Student: Which surface of the target does this minibinder cover? The target is an archaeal ArsR family transcriptional regulator, and the binder has 75 residues.

Target sequence: MVPYDRCFRTLANPLRIRIIELLKKRPMAVGELSKQLNAERSKVSHALKKLKECNFVESERRGKYNIYSLTKSVLNDVKVKGNIFDVIKTHVEKYCKNKRRCRV

Starting binder: QSIGEKLLKLFLENPETLITEKDAERLLKEAEKIVKEAVKKSGGSPEVRKEAKEVLESFKAFVRSYVEVRREENQ

Modelled complex:
């Protein structure tokens, strides 16, 4: 029952939004994201960590590399509307341990 | 339906039209109306007003970041 404010704050970052937009196309490793975004690998890695903490992305180890993809709920939204509604609801339900009531 | 859910639905109605700062400000004015109405219906306790303020501010920051990305994609 976490308020949407944490999820909105997480997405209030142009780099994080750009990462989501690229991952809508296909899964990618940090190096590929860094190249396409013309951004430092460390900044992309940090952004991916924040997105993963909020369940917008997930990773799978493939050899030496971690391949990042949108979570299943985000992928469902992309196919229908390209939005993140289900991911925000999933984040509220699964990953926010410091629960505040969403009474508003 | 929480305030956050109402704000997300408002955003989802207009994702393709959010290109300029002007588009964002129009949407955010509507968001403010939604939040004020929801707080009024809830009785407006201090806790509800604080939570509503927090979610509105984070929503504003999200919308502005989204518009920044969309503007760059259309250049």
């Amino acid at each position: 029952m976490v308020p949407y404010d944490r999820c909105f704050r997480t997405l209030a970052n142009p780099l994080r939004i750009r990462i989501i937009e690229l991952l809508k196309k296909r899964p990618m490793a940090v190096g590929e994201l860094s190249k396409q975004l013309n951004a430092e690998r460390s900044k992309v890695s940090h952004a991916l960590k924040k997105l993963k903490e909020c369940n917008f992305v997930e990773s799978e180890r493939r050899g030496k590399y971690n391949i990042y993809s949108l979570t299943k709920s985000v992928l469902n939204d992309v196919k229908v509307k390209g939005n993140i509604f289900d991911v925000i609801k999933t984040h509220v339900e699964k990953y926010c341990k410091n629960k505040r009531r969403c009474r508003v | 339906q929480s305030i956050g859910e109402k704000l997300l639905k408002l955003f989802l109605e207009n994702p393709e039209t959010l290109i300029t700062e002007k588009d964002a400000e129009r949407l955010l004015k509507e968001a403010e109306k939604i939040v004020k109405e929801a707080v009024k219906k809830s009785g407006g306790s201090p806790e509800v007003r604080k939570e509503a303020k927090e979610v509105l501010e984070s929503f504003k920051a999200f919308v502005r970041s989204y518009v920044e990305v969309r503007r760059e994609e259309n250049q």

Tutor: It covers a mostly helical surface, where target Y4, F8, L11, P14, I17, F85 and I88 offer hydrophobic contacts alongside charged D5, R9 and R18. The binder lays its first and third helices against it. Every structure and effect here comes from a computed prediction of the interface, with nothing measured. Each mutant is made from, and compared with, the best design so far, called the reference.

Student: Binder S65, in the third helix, touches target A12, N13 and P14 and hydrogen bonds to the N13 backbone. Does S65A weaken the binder's hold?

Tutor: No, the predicted hold is about the same. Alanine loses the hydrogen bond but keeps those neighbours, so a small side chain seems sufficient in this design. The starting binder remains the reference.

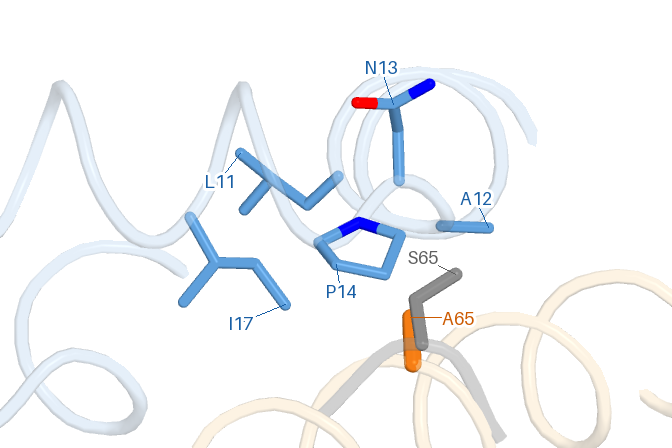
S65A with target L11, A12, N13, P14 and I17, showing the old side chain in gray, the new one in orange and target residues in blue. Throughout, dashed lines are the polar contacts of just the one model drawn; the text goes by what most predictions agree on, which may be fewer bonds.

Student: Binder S58, on the same helix, lies against target D5, F8 and R9 and hydrogen bonds to the D5 backbone. Would ordering S58Y give me a better binder?

Tutor: No, a far worse one is predicted, and it has no reliable placement on the target. Tyrosine's long, rigid side chain may be more than this site can accommodate.

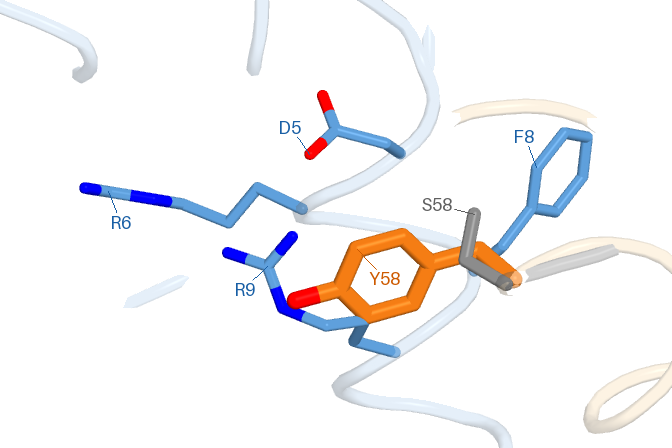
S58Y laid onto the reference pose, with target D5, R6, F8 and R9.

Student: Also in the third helix, binder V48 makes no consistent target contact, and Y66 just grazes target I17. Should V48I with Y66H be avoided?

Tutor: Yes, predicted binding drops sharply, and the binder's position becomes uncertain. Isoleucine could disturb the binder's own packing, or the more polar histidine could suit the hydrophobic surface poorly, but their effects cannot be separated.

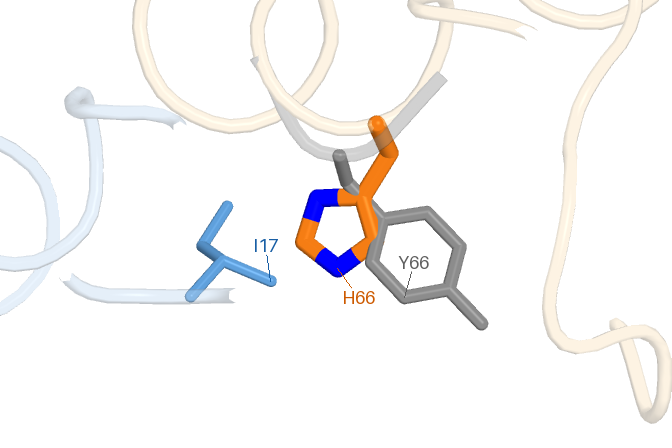
Y66H laid onto the reference pose, with target I17.

Student: Binder S2, in the loop before the first helix, brushes target Y4. Would S2V be expected to raise or lower binding?

Tutor: Lower it, most likely, and by a lot. Valine finds no lasting partner, while binder L12 gains a contact with target K89. These small changes do not explain the loss.

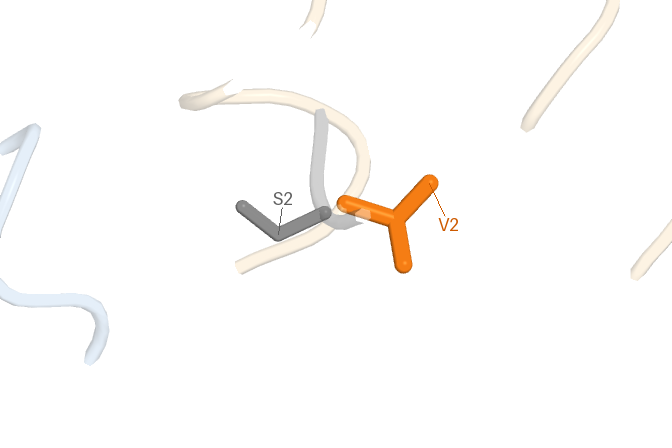
S2V with the old binder laid onto the new pose, and no target residue near enough to draw.

Student: Suppose S58H and S65A come together, replacing the serine by target D5, F8 and R9 and the one by target A12, N13 and P14. Where does that mutant stand?

Tutor: Behind the reference in predicted binding. The binder sits differently: its H58 meets target F85 and K89 and hydrogen bonds to D86, while its A65 lies on target F8. Losing both serines may remove the backbone bonds that help set the original position.

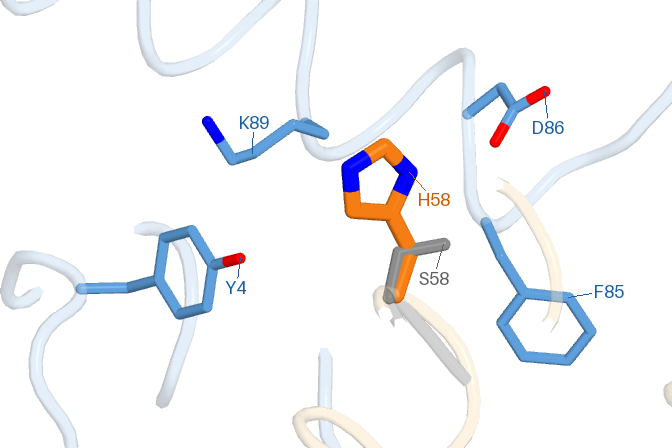
S58H with target Y4, F85, D86 and K89, the old binder laid onto the new pose.

Student: Binder F59, in the third helix, rests against target F8. After F59E, how well does it bind?

Tutor: Much less well, the prediction suggests, with no dependable bound arrangement. Glutamate replaces an aromatic contact with a charge, which is probably costly to bury beside a hydrophobic ring.

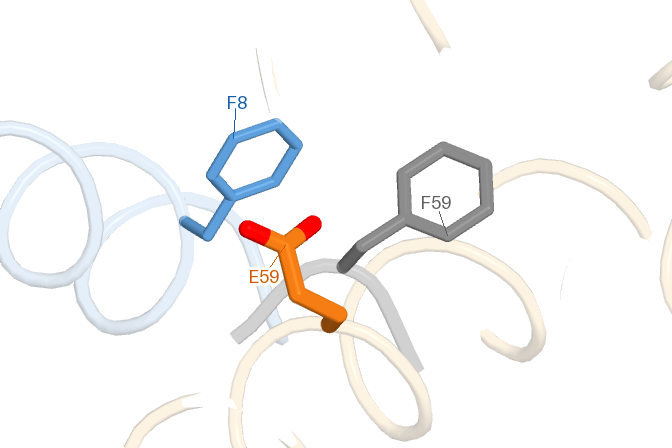
F59E with target F8.

Student: Binder G4, in the first helix, lightly touches target Y4 and F8, and E72, in the third, forms a salt bridge with target R18. Does G4A with E72A reduce the hold?

Tutor: Yes, the modelled hold is greatly reduced. Binder A4 meets target Y4, and binder Y66 reaches target I84, but the salt bridge disappears and binder V55 leaves target Y4 and F8. The missing charge, crowding by the added methyl at position 4, or both could be responsible.

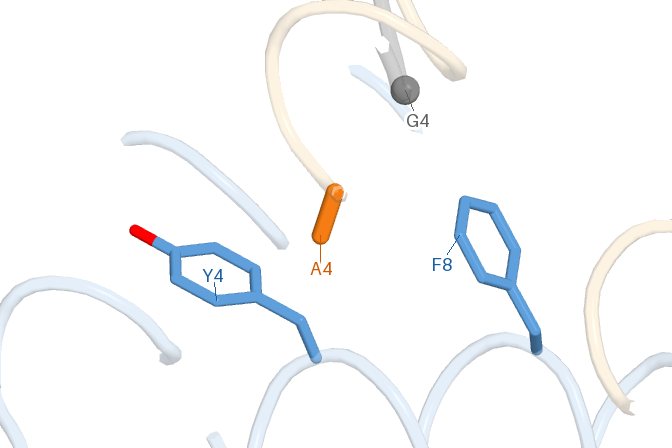
G4A with target Y4 and F8.

Student: Binder P15, in the loop after the first helix, has no regular target partner, while S58 contacts target D5, F8 and R9. Would P15M with S58H give me a better binder?

Tutor: Yes, a better binder is predicted, and it becomes the reference. M15 reaches target N83 and F85, while H58 keeps the serine's neighbours and hydrogen bonds to target D5. Binder E5 also gains a salt bridge with target K89, and binder L7 meets target F8.

Flexible methionine plausibly extends the hydrophobic interface, and histidine, shorter than tyrosine, may fit while still offering a polar bond. Neither mutation appears alone, so neither can take the credit.

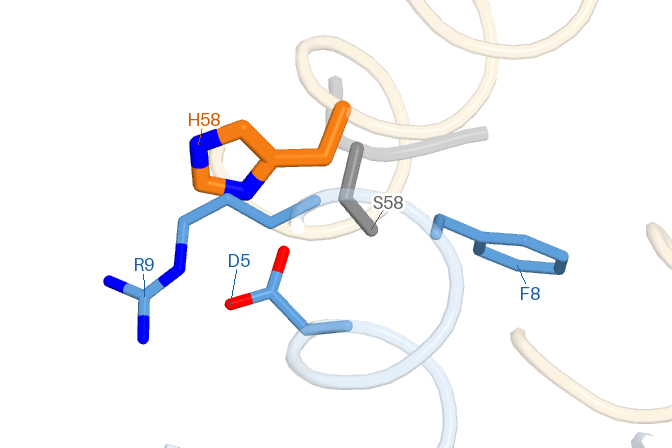
S58H with target D5, F8 and R9.

Student: In this reference, binder S65 touches target A12, N13 and P14, hydrogen bonding to the backbones of A12 and N13. Should S65A be avoided here?

Tutor: Not necessarily; it is predicted to be neutral, and the reference keeps serine. Alanine preserves the packing without the bonds. Since H58 with A65 fares worse when position 15 is proline, M15 may be helping to steady the binder.

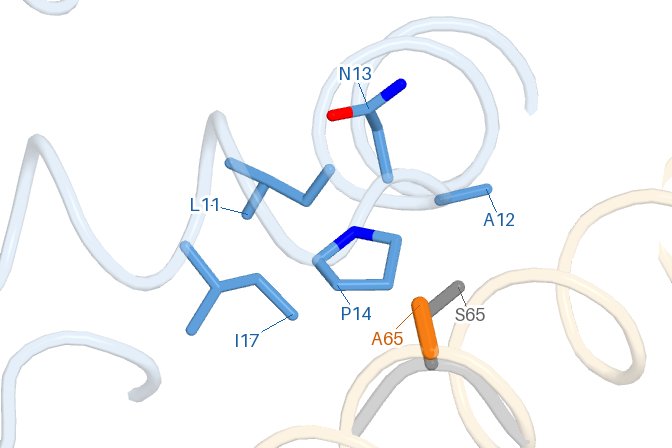
S65A with target L11, A12, N13, P14 and I17.

Student: In the third helix, binder E47 has no stable target contact, and Y66 now lies against target F85. Would E47Y with Y66W raise or lower binding?

Tutor: Neither; predicted binding is about unchanged, so the pair is not kept. Y47 touches and hydrogen bonds to target R103, and W66 spans target I17 and F85. Binder E73 also no longer sits near the like charge of target E21. A large aromatic seems tolerated at 66, but extra contacts need not bring a gain.

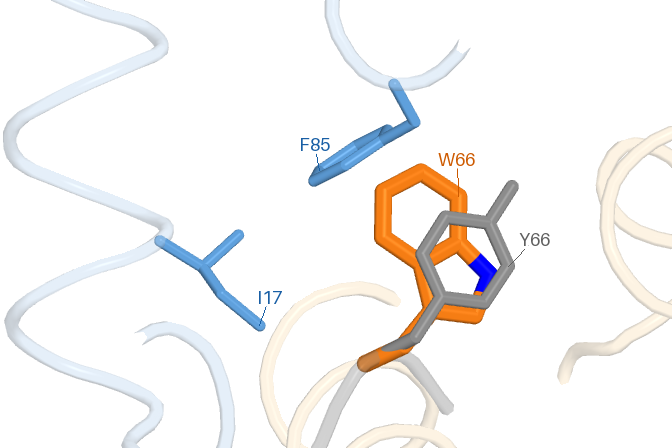
Y66W with target I17 and F85.

Student: Binder L8, in the first helix, nestles among target Y4, F8, I88 and K89, and E73, in the third, is near target E21. Where does L8P with E73Y stand?

Tutor: Far behind the reference in the prediction, with no clear docking position. Proline is the likelier culprit, since it disrupts helices and removes a well-packed leucine, though E73Y could contribute.

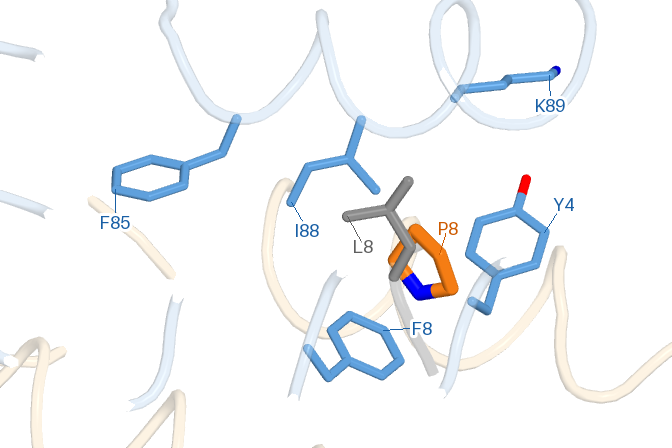
L8P laid onto the reference pose, with target Y4, F8, F85, I88 and K89.

Student: Binder L12, in the first helix, contacts target F85 and D86. How well does it bind after L12R?

Tutor: Better than before, by prediction, so L12R joins P15M and S58H in the reference. Arginine still lies against target F85. Binder I3, L8 and F11 gain contacts with target M1, F85 and I84, respectively. Meanwhile binder F62 and Y66 leave target F85, and binder E5 loses its salt bridge.

Arginine shows no salt bridge to target D86, so the benefit may come from the first helix settling differently on the hydrophobic patch.

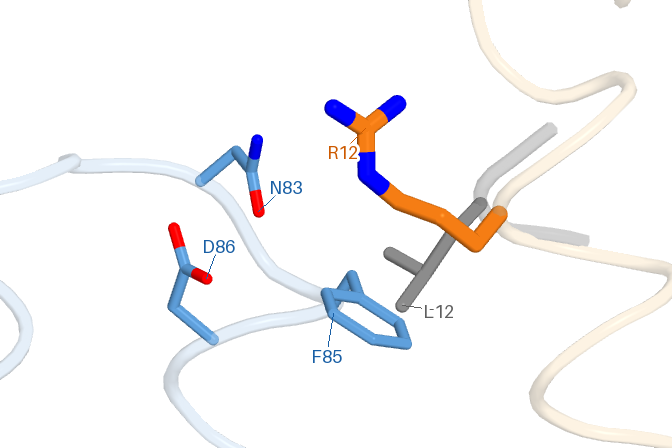
L12R with target N83, F85 and D86.

Student: Binder S65 still sits by target P14 and bonds to the backbones of target A12 and N13. With R12 present, does S65A reduce the hold?

Tutor: Yes, the predicted hold is far weaker. The binder shifts, leaving alanine only skimming target A12. The serine's hydrogen bonds may matter more after the repacking that accompanies L12R. A mutation that is neutral in one sequence can be costly in a close relative.

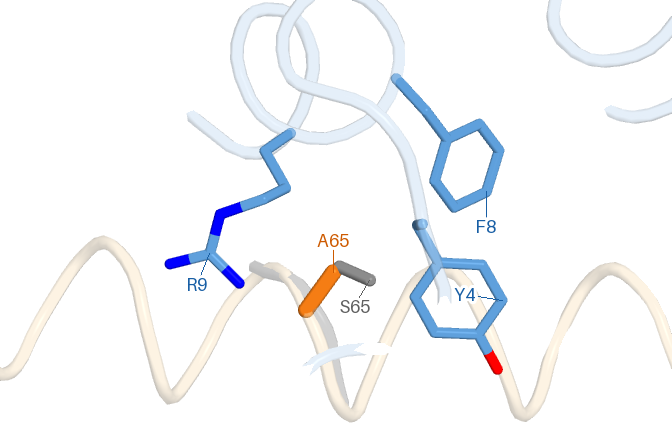
S65A with target Y4, F8 and R9, the old binder laid onto the new pose.

Student: Binder R12 rests on target F85, and binder E73 faces the like charge of target E21. Would ordering R12G with E73R give me a better binder?

Tutor: No, an equivalent one is expected, and the reference stays. R73 forms a salt bridge with target E21, while G12 hardly reaches target F85. A favorable charge pair may offset lost packing, or both changes may matter little.

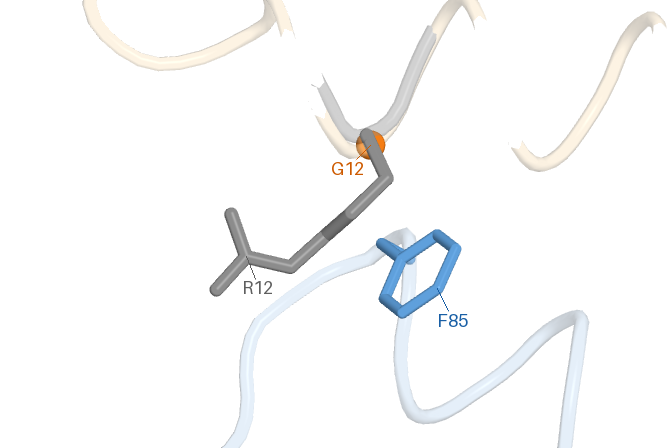
R12G with target F85.

Student: The binder's loop residue M15 touches target N83 and F85. Should M15F be avoided?

Tutor: Yes, computed binding falls steeply. Phenylalanine ends up against target P14, on another part of the surface. Its rigid ring perhaps cannot settle where methionine's flexible chain does.

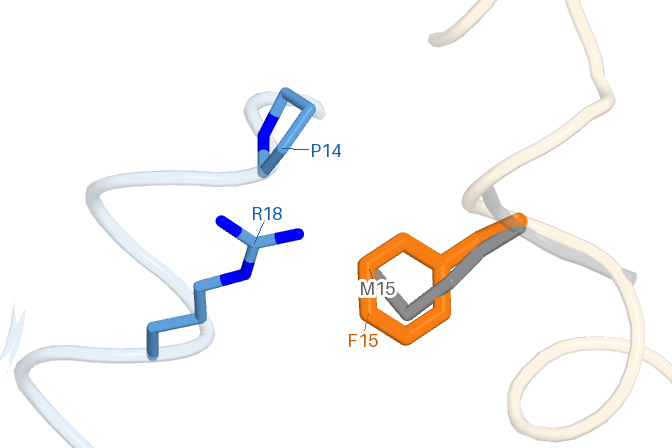
M15F with target P14 and R18, the old binder laid onto the new pose.

Student: Binder V69, in the third helix, fits against target P14, I17 and R18. Would V69L be expected to raise or lower binding?

Tutor: Lower it greatly, according to the prediction, which finds no convincing placement. Leucine is also hydrophobic but reaches farther and branches differently, so this site may be too snug for it.

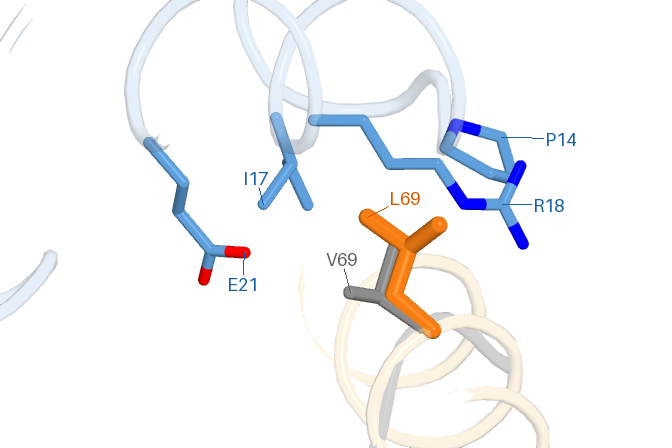
V69L laid onto the reference pose, with target P14, I17, R18 and E21.

Student: Binder L7, in the first helix, leans on target F8. Where does L7K stand?

Tutor: Far behind the reference in predicted binding, with the bound position unresolved. As with F59E, the likely problem is a charge replacing a hydrophobic partner of target F8, this time a positive one.

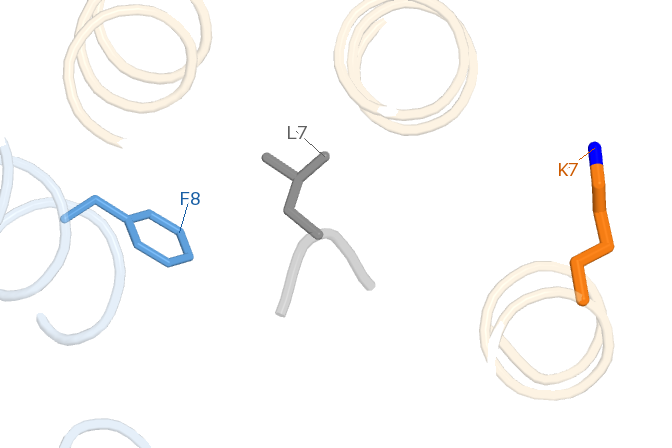
L7K laid onto the reference pose, with target F8.

Student: In the third helix, binder F59 touches target F8, and binder F62 sits among target F8, L11, A12, I17, I84 and I88. After F59L with F62W, how well does it bind?

Tutor: Far less well, the prediction indicates, and no trustworthy arrangement emerges. Tryptophan may overfill the pocket, or leucine may cover target F8 less fully. The pair cannot tell us which.

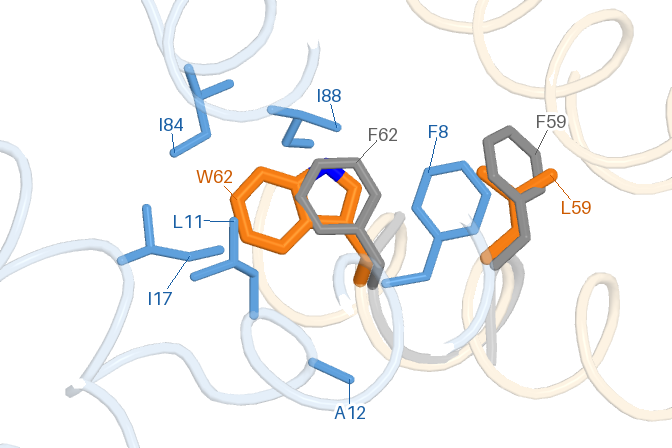
F62W and F59L laid onto the reference pose, with target F8, L11, A12, I17, I84 and I88.

Student: Which design is best overall?

Tutor: The one carrying L12R, P15M and S58H. It is predicted to bind far better than the start, and its interface is modelled with confidence.

Final binder: QSIGEKLLKLFRENMETLITEKDAERLLKEAEKIVKEAVKKSGGSPEVRKEAKEVLEHFKAFVRSYVEVRREENQ

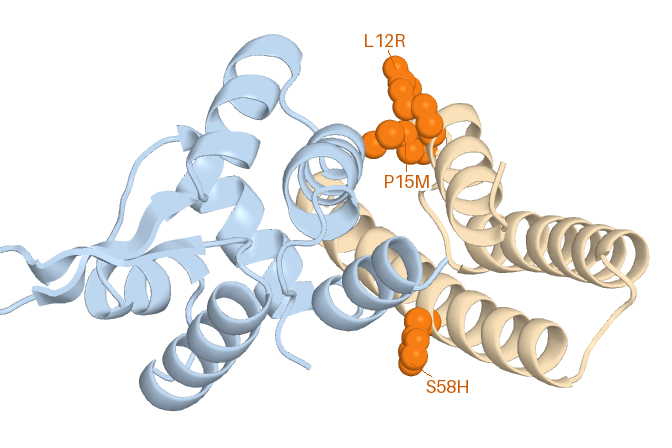
The whole final complex, with the target pale blue, the binder pale orange and the side chains changed by L12R, P15M and S58H as orange spheres.

Student: So what does this target want from a binder?

Tutor: The predictions favor hydrophobic side chains around target F8, supplied by binder L7, L8, V55, F59 and F62, with a compact V69 against target P14 and I17. Around target F85, they favor binder F11 alongside a flexible methionine at 15, and arginine over leucine at 12.

The favored polar contacts join binder H58 to target D5, binder S65 to the target backbone at A12 and N13, and binder E72 to target R18, although the evidence for H58 and E72 comes only from paired mutations.

They disfavor charge beside target F8, tyrosine at binder position 58, phenylalanine at 15, leucine at 69, probably proline within the first helix and, for unclear reasons, valine at 2. Once the binder carries R12, they strongly favor keeping serine at 65 over alanine.